Reading mutations in an antibody against a DUF3253 protein

The target, a DUF3253 domain-containing protein from leotiomyceta (possibly a single domain of it): MEEPRDILYSHLSNLLNTREYPKTICPSEVARALSRSDLDLLHAESWRDTMPSIRELVWAMRDAGEVEILQKGEVLENDVGLEQIKGPIRARKTQP

The starting antibody Fv: VH: EVQLVQSGAEVKKPGESLKISCKASGYKFTAYLIGWVRQMPGKGLEWMGIISSGLGTTRYSPSFQGQVTISADKSISTAYLQWSSLKASDTAMYYCARLYILRLYFDYWGQGTLVTVSS VL: DIQMTQSPSSLSASVGDRVTITCQASQDIRKNLNWYQQKPGKAPKLLIYDASTLQTGVPSRFSGSGSGTDFTLTISSLQPEDIATYYCQQTKPHSPSTFGQGTKVEIK

Co-folded model of the target and the binder:
Amino acid sequence: MEEPRDILYSHLSNLLNTREYPKTICPSEVARALSRSDLDLLHAESWRDTMPSIRELVWAMRDAGEVEILQKGEVLENDVGLEQIKGPIRARKTQP
Amino acid sequence: EVQLVQSGAEVKKPGESLKISCKASGYKFTAYLIGWVRQMPGKGLEWMGIISSGLGTTRYSPSFQGQVTISADKSISTAYLQWSSLKASDTAMYYCARLYILRLYFDYWGQGTLVTVSS
Amino acid sequence: DIQMTQSPSSLSASVGDRVTITCQASQDIRKNLNWYQQKPGKAPKLLIYDASTLQTGVPSRFSGSGSGTDFTLTISSLQPEDIATYYCQQTKPHSPSTFGQGTKVEIK
């Protein structure tokens, strides 16, 4: 049985893997890529309902060193938390 | 049921290379990270580093950066820890463990691989 | 790097005793602290995460508290099967994780 978080993490990981550095992704790209089947498993009526969970996951991935988060073209400092941010963000895989 | 099964014990000489494995089952391998933890004989746990099974990104403890290589092969749900040239001080038990990214805890552990390096 | 100091290094207590183990971080880690139990000859086992949240299947006699730099693992009534070494682990975001040096618990 697939956990709801596994669905989001897999979509997010796949999109991050296919986006060539230094290009970024928007969290909403992950949400809009979810199938109806995915949304049903997530108990979501629309892709917008998944946005808070995706943002939380992006921050966890940054905290683990997997991605960097950008706002207005600038990489956010490592100590900036999700609760401190207003407005759109973008993400990309960290480079080795 | 989640399982991490590690490769068997190794007896090596200094200067030899080694690659030990950690095969995962019972969960979506690409949805979690794998970490490696060293425990020298009679000593405590040491966090060595982690790999994202899905992204392939790694992070190392400063003490282990450049000393080991962590890798994964998602087609066979397996993570690896590798040395290019072993030292006697590498003698230890090595654990792999599954890391839950939202809380950064190790919830399932492998049985350990004992590596003995002696002349 | 964030250093974790556990106290005591070892202790001996009777069945039924209340046991307290402390862990101190070299800097503020908020609630980013986990506790593990390692019985002799076995792999570690997660007991508590986020300083105070009990992992599924862990007996309720185990509890964790603290935030910032000072953390406590408590065993309210020590049982024979609790003979083990206990480790704290800091998980401050965007930092390499570290373990405390461990606390060995024995029955006297």

The site is mostly helical, taking in target residues from Glu2 to Asn17 and from Glu56 to Ala64, along with nearby loop residues such as Gly65, Glu66 and Asn78, and Lys93 on a strand. All structures and binding outcomes here come from computation, and none has been measured.

Antibody residues are labelled VH or VL and numbered sequentially along each chain; unlabelled residues belong to the target. Each mutant is built from and compared with the reference, the best design so far, which is initially the starting Fv.

1. Would you expect VH leucine 55 to phenylalanine to help this binder engage the target?

Prediction: Yes, it should help. In CDR-H2, VH Leu55 lies against Ser13, Leu16, Met61, Glu66 and Lys93. The ring keeps all these partners but Leu16, and a backbone hydrogen bond to Lys93 disappears. Nearby, VH Thr57 and VH Arg59 gain contacts around Ala64 and Gly65, while CDR-H1 loses several, including the VH Lys28 salt bridge to Glu2. A broad, flat side chain may suit this partly hydrophobic patch and seat the loop better. This mutant becomes the reference.

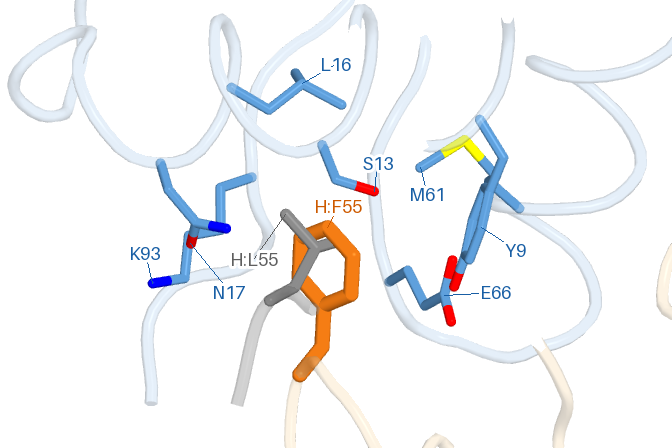
VH leucine 55 to phenylalanine near Ser13, Leu16, Met61, Glu66 and Lys93, with the old side chain gray, the new one orange and target residues blue. The close-ups each come from a single predicted structure, whose polar contacts are dashed; only those that persist from model to model count as bonds in the text.

2. Summarise the binding consequence of combining VH lysine 28 to isoleucine, VL glutamine 55 to histidine and VL histidine 94 to phenylalanine.

Prediction: Greatly reduced binding. VH Lys28 only grazes Ser10, whereas isoleucine rests against Glu2, and VL position 55 makes no lasting contact either way. In CDR-L3, VL His94 hydrogen-bonds to Arg62 and Asp63; phenylalanine stays beside them without those bonds. VH Thr57 also loses its bond to Ala64. These polar losses may outweigh a few gains elsewhere, but the three mutations cannot be separated here. The reference stands.

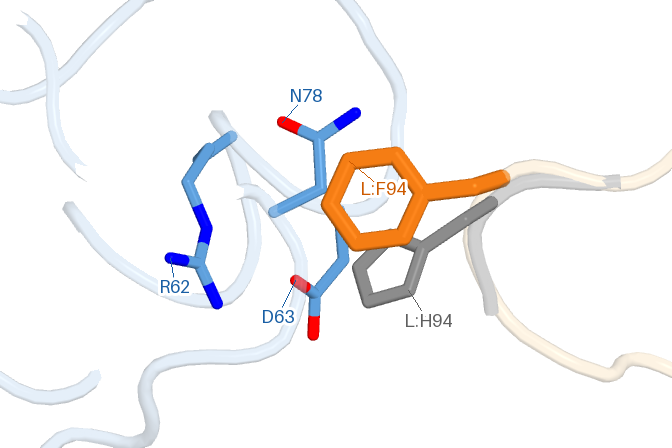
VL histidine 94 to phenylalanine beside Arg62, Asp63 and Asn78, with the old binder laid onto the new pose.

3. Tighter or looser binding after VL histidine 94 to phenylalanine alone?

Prediction: Much looser. The mutant cannot be placed reliably on the target, so its contacts are unknown. Phenylalanine lacks the ring nitrogens with which histidine forms hydrogen bonds, suggesting that this particular reference depends on its polar hold on Arg62 and Asp63. The mutation is set aside.

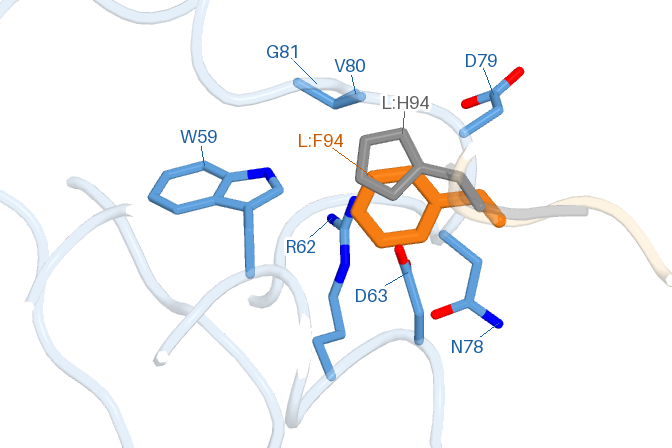
VL histidine 94 to phenylalanine near Trp59, Arg62, Asp63 and Asn78, overlaid on the reference pose.

4. Would you expect VH phenylalanine 55 to tyrosine, VH threonine 57 to histidine and VH tyrosine 100 to aspartate together to help engagement?

Prediction: No, they should hinder it severely. In the reference, VH Phe55 covers the Met61 patch, VH Thr57 bonds to the Ala64 backbone, and VH Tyr100 leans on Arg5. No dependable pose emerges for the mutant. Added bulk in CDR-H2 or a negative charge near the acidic start of the target could be responsible. None is kept.

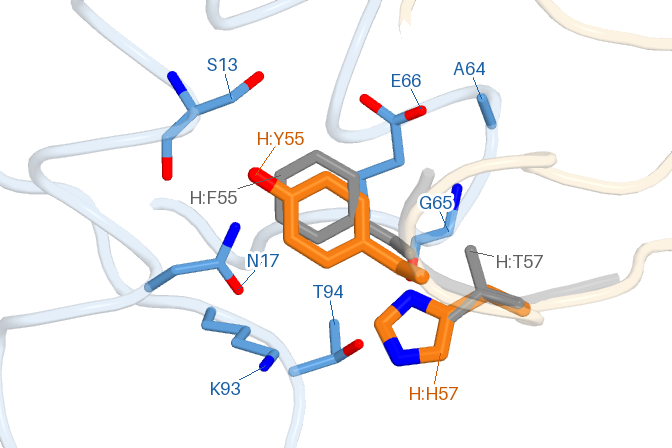
VH phenylalanine 55 to tyrosine and VH threonine 57 to histidine near Ser13, Ala64, Gly65 and Lys93, overlaid on the reference pose.

5. What is the binding consequence of VH isoleucine 101 to valine?

Prediction: Essentially unaltered binding. VH Ile101, in CDR-H3, nestles against Tyr9, Ala60 and Met61. Valine, one carbon shorter, touches this area only lightly, and VL His94 loses a backbone bond to Asp63. The hydrophobic patch seems to tolerate either branched side chain. The reference keeps isoleucine.

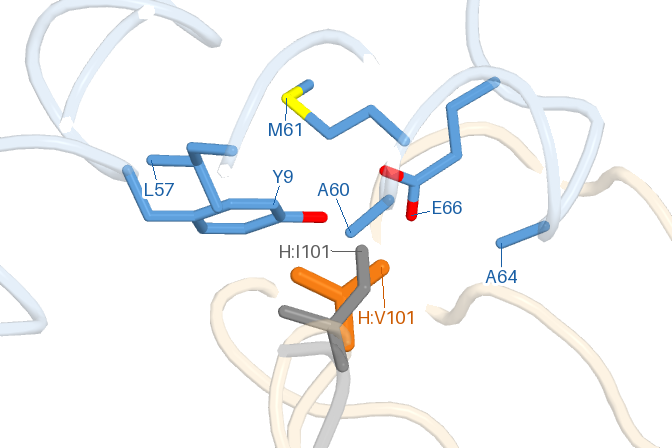
VH isoleucine 101 to valine among Tyr9, Leu57, Ala60, Met61 and Ala64.

6. Tighter or looser binding after VH isoleucine 101 to valine, VH leucine 104 to lysine and VL histidine 94 to phenylalanine?

Prediction: Much tighter. VH Leu104 has no stable partner, but lysine at this CDR-H3 position forms a salt bridge with Asp63. VH Val101 holds Tyr9, Ala60 and Met61, VL Phe94 keeps a backbone bond to Asp63 and meets Asn78, and VH Phe55 reaches Leu16. Plausibly the lysine supplies the polar partner that Asp63 loses with the histidine, which would explain the contrast with mutant 3, although lysine is not tested alone. All three mutations enter the reference.

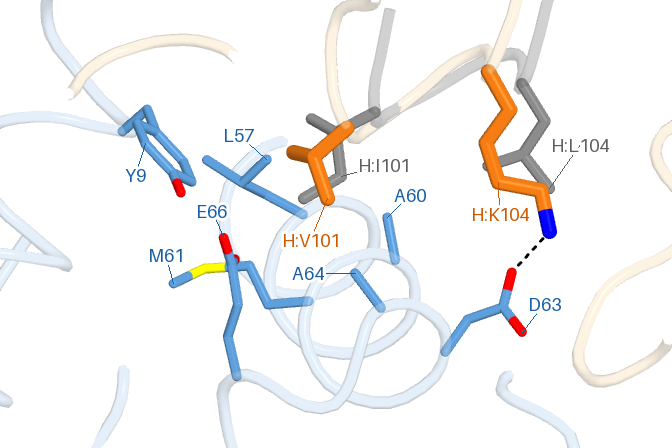
VH isoleucine 101 to valine and VH leucine 104 to lysine, with Tyr9, Ala60, Met61 and Asp63.

7. Would you expect VH valine 101 back to isoleucine to help the binder engage?

Prediction: No, engagement seems unaffected. Isoleucine adds Ala64 to the same three partners. VH Asp107 gains a salt bridge with Arg5, while VH Tyr100 loses its bond to that residue's backbone. Valine therefore seems unnecessary for the gain in mutant 6, but it stays in the reference.

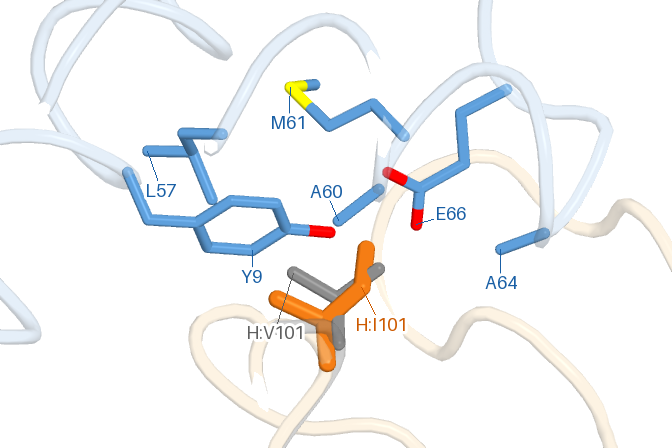
VH valine 101 to isoleucine beside Tyr9, Ala60, Met61 and Ala64.

8. Summarise the effect on binding of VH tyrosine 32 to glutamine, VH phenylalanine 55 to lysine and VH lysine 104 to arginine.

Prediction: Sharply reduced binding, with no credible bound arrangement. The mutations alter the VH Tyr32 hydrogen bond to Asp6, the ring against Leu16 and Met61, and the salt bridge to Asp63. Arginine preserves the charge, whereas lysine at VH 55 brings a charge to hydrophobic residues and Lys93. That makes it a reasonable, unproven suspect. The reference is unchanged.

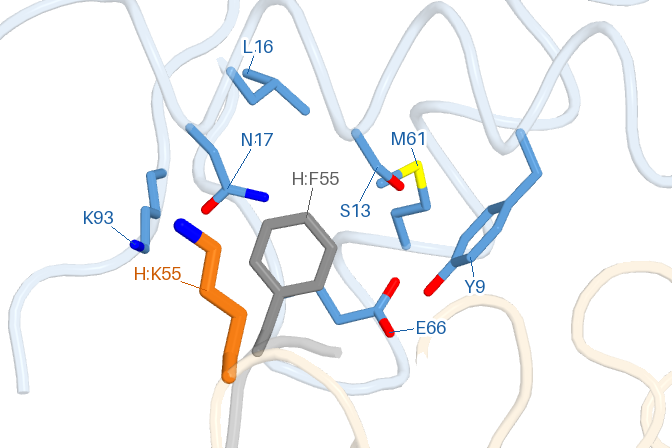
VH phenylalanine 55 to lysine near Leu16, Met61, Glu66 and Lys93, overlaid on the reference pose.

9. Tighter or looser binding after VH lysine 28 to leucine, VH phenylalanine 55 to serine and VH arginine 59 to histidine?

Prediction: Far looser, and the mutant's position on the target is uncertain. In the reference, VH Lys28 bonds to Ser10 and VH Arg59 to the backbone of Arg62 and Asp63. Leucine cannot make such a side-chain bond, histidine has less reach, and serine would leave much of the Met61 patch uncovered. Any of these could contribute, and all are discarded.

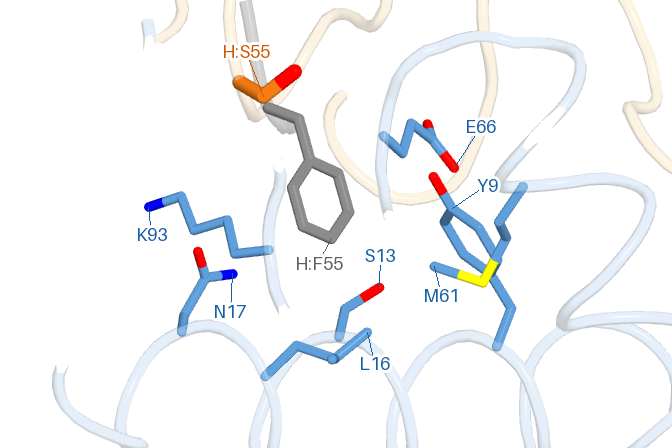
VH phenylalanine 55 to serine near Ser13, Leu16, Met61 and Lys93, overlaid on the reference pose.

10. Would you expect VH serine 52 to leucine to help engagement?

Prediction: No, it should hinder it greatly. VH Ser52, in CDR-H2, sits against Glu66 and hydrogen-bonds to it. Leucine removes the hydroxyl and adds bulk, and no trustworthy pose results. This single mutation suggests that the spot needs a small hydrogen-bond donor, so serine is retained.

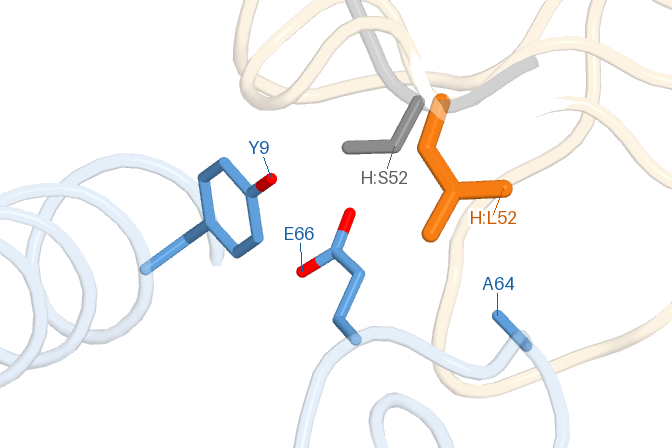
VH serine 52 to leucine beside Tyr9, Ala64 and Glu66.

11. What is the binding consequence of VH phenylalanine 55 to tryptophan with VH valine 101 to isoleucine?

Prediction: Reduced binding. Tryptophan touches the same residues as phenylalanine, while isoleucine trades Tyr9 for Ala64. Since isoleucine alone makes little difference in mutant 7, tryptophan is the likelier cause. Its contacts do not show why, though the larger ring may fit less comfortably. The reference holds.

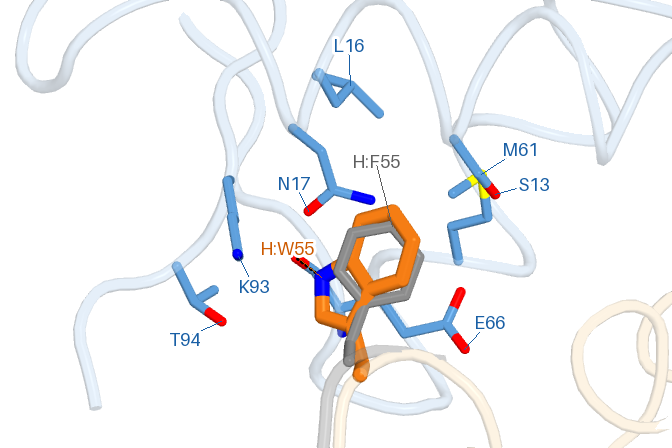
VH phenylalanine 55 to tryptophan among Ser13, Leu16, Met61, Glu66 and Lys93.

12. Tighter or looser binding after VH glycine 54 to alanine and VH tyrosine 100 to arginine?

Prediction: Tighter. VH Gly54 has no consistent contact, but with alanine the backbone bonds to Asn17, which VH Phe55 now touches too. VH Arg100 exchanges tyrosine's contacts with Arg5 for a salt bridge to Asp6. These gains apparently outweigh the lost bond between VH Lys28 and Ser10 and the approach of VH Arg103 to the similarly charged Arg5. Neither mutation can take sole credit, and both join the reference.

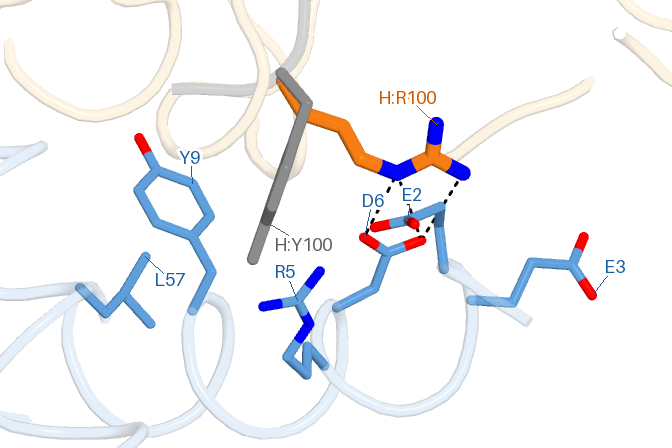
VH tyrosine 100 to arginine near Glu2, Glu3, Arg5 and Asp6.

13. Would you expect VL serine 95 to alanine to help the binder engage?

Prediction: No, engagement appears much the same. Both residues merely brush Asp63 from CDR-L3, so the hydroxyl probably contributes little. The reference keeps serine.

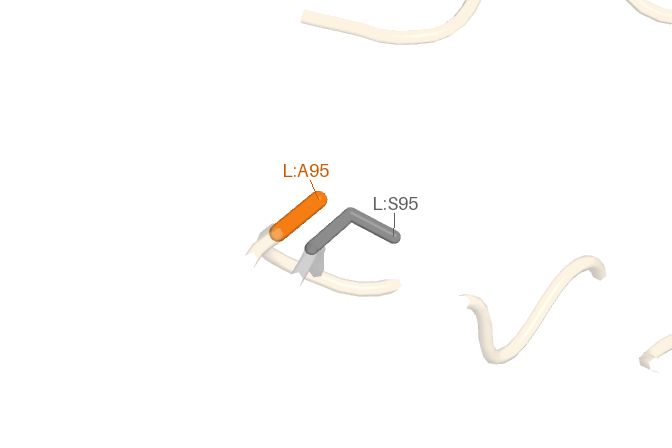
VL serine 95 to alanine, with no target residue near enough to draw.

14. Summarise the binding consequence of VH leucine 33 to lysine, VH arginine 100 to tyrosine and VL serine 95 to lysine.

Prediction: Much reduced binding, without a convincing pose. Tyrosine cannot keep the Asp6 salt bridge, but earlier references accommodate it, so suspicion also falls on the lysines. They replace residues that only skim Tyr9, Ala64 and Glu66 (VH Leu33) or Asp63 (VL Ser95). Nearby acids evidently do not guarantee that extra positive charge helps. Nothing carries forward.

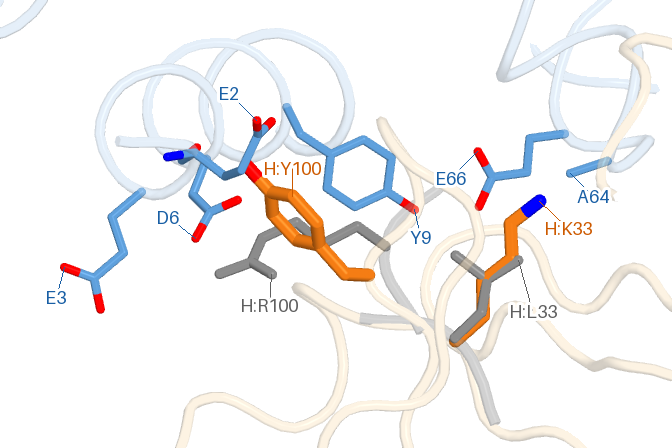
VH arginine 100 to tyrosine and VH leucine 33 to lysine near Asp6, Tyr9, Ala64 and Glu66, overlaid on the reference pose.

15. Tighter or looser binding after VH serine 52 to aspartate, VH arginine 103 to methionine and VL proline 93 to isoleucine?

Prediction: Far looser, with no reliable placement. Methionine would remove a like-charge pairing with Arg5, and VL Pro93 hardly meets Asp63, though it may shape its loop. Aspartate would replace the donor to Glu66 with a repelling charge. That explanation agrees with mutant 10 but is not isolated here. The reference remains.

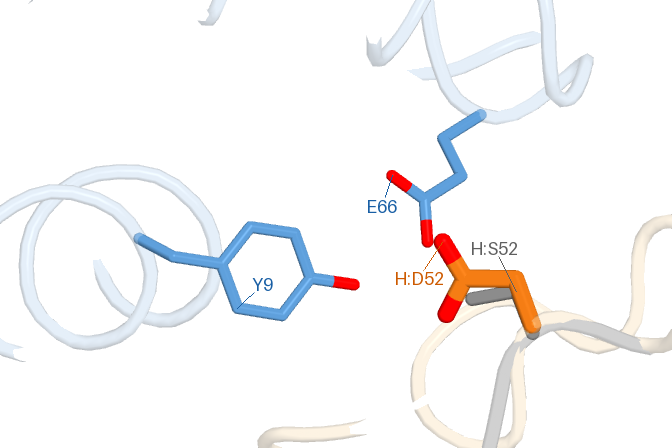
VH serine 52 to aspartate beside Tyr9 and Glu66, overlaid on the reference pose.

16. Would you expect VH tyrosine 32 to histidine to help engagement?

Prediction: No, it seems to make little difference. In CDR-H1, the hydrogen bond to Asp6 gives way to faint contact with Asp6 and Tyr9. VH Arg100 and VH Leu102 lose some packing, while VH Arg103 gains a salt bridge to Glu56 and VL Phe94 meets Asn78. The changes may cancel, and tyrosine stays.

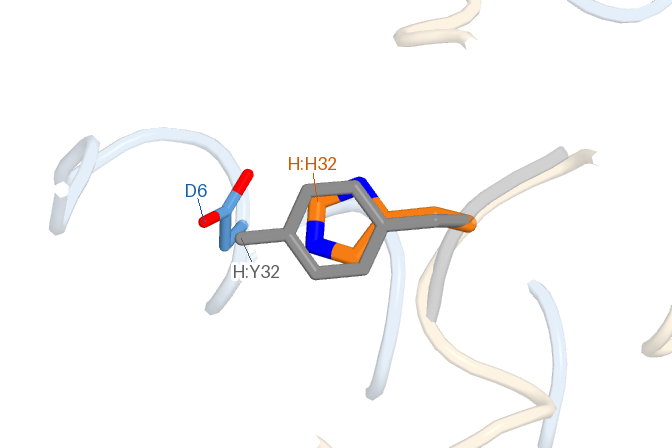
VH tyrosine 32 to histidine next to Asp6.

The best design overall is mutant 12, predicted to bind far better than the starting Fv, with a confidently modelled interface. It carries VH Ala54, Phe55, Arg100, Val101 and Lys104, together with VL Phe94.

Its sequence: VH: EVQLVQSGAEVKKPGESLKISCKASGYKFTAYLIGWVRQMPGKGLEWMGIISSAFGTTRYSPSFQGQVTISADKSISTAYLQWSSLKASDTAMYYCARLRVLRKYFDYWGQGTLVTVSS VL: DIQMTQSPSSLSASVGDRVTITCQASQDIRKNLNWYQQKPGKAPKLLIYDASTLQTGVPSRFSGSGSGTDFTLTISSLQPEDIATYYCQQTKPFSPSTFGQGTKVEIK

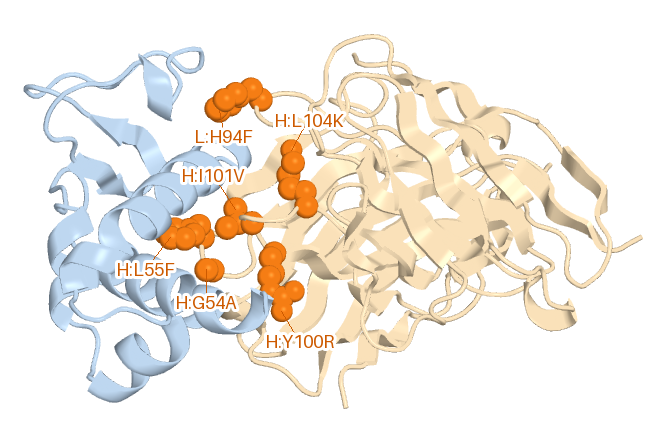
The final complex, with the target pale blue, the binder pale orange and side chains that differ from the start as orange spheres.

For this target, the predictions favor hydrophobic contacts bordered by well-placed polar ones. Phenylalanine at VH 55 covers Leu16, Met61 and their neighbors, valine or isoleucine at VH 101 meets Tyr9, Ala60 and Met61, and VH Leu102 lies against Arg5, Glu56 and Leu57. The favored design pairs VH Lys104 with Asp63 and VH Arg100 with Asp6, although each arrives with other mutations. It also keeps a small donor at VH 52 for Glu66, and hydrogen bonds from the VH Ala54 backbone to Asn17 and from VH Thr57 and VH Arg59 to the target backbone between Arg62 and Gly65.

The predictions argue against bulk at VH 52 and against phenylalanine at VL 94 without a positive partner for Asp63. Less firmly, because the evidence comes from combined mutations, they disfavor an acid at VH 52, tryptophan or more polar residues at VH 55, and lysines added simply because an acid is nearby.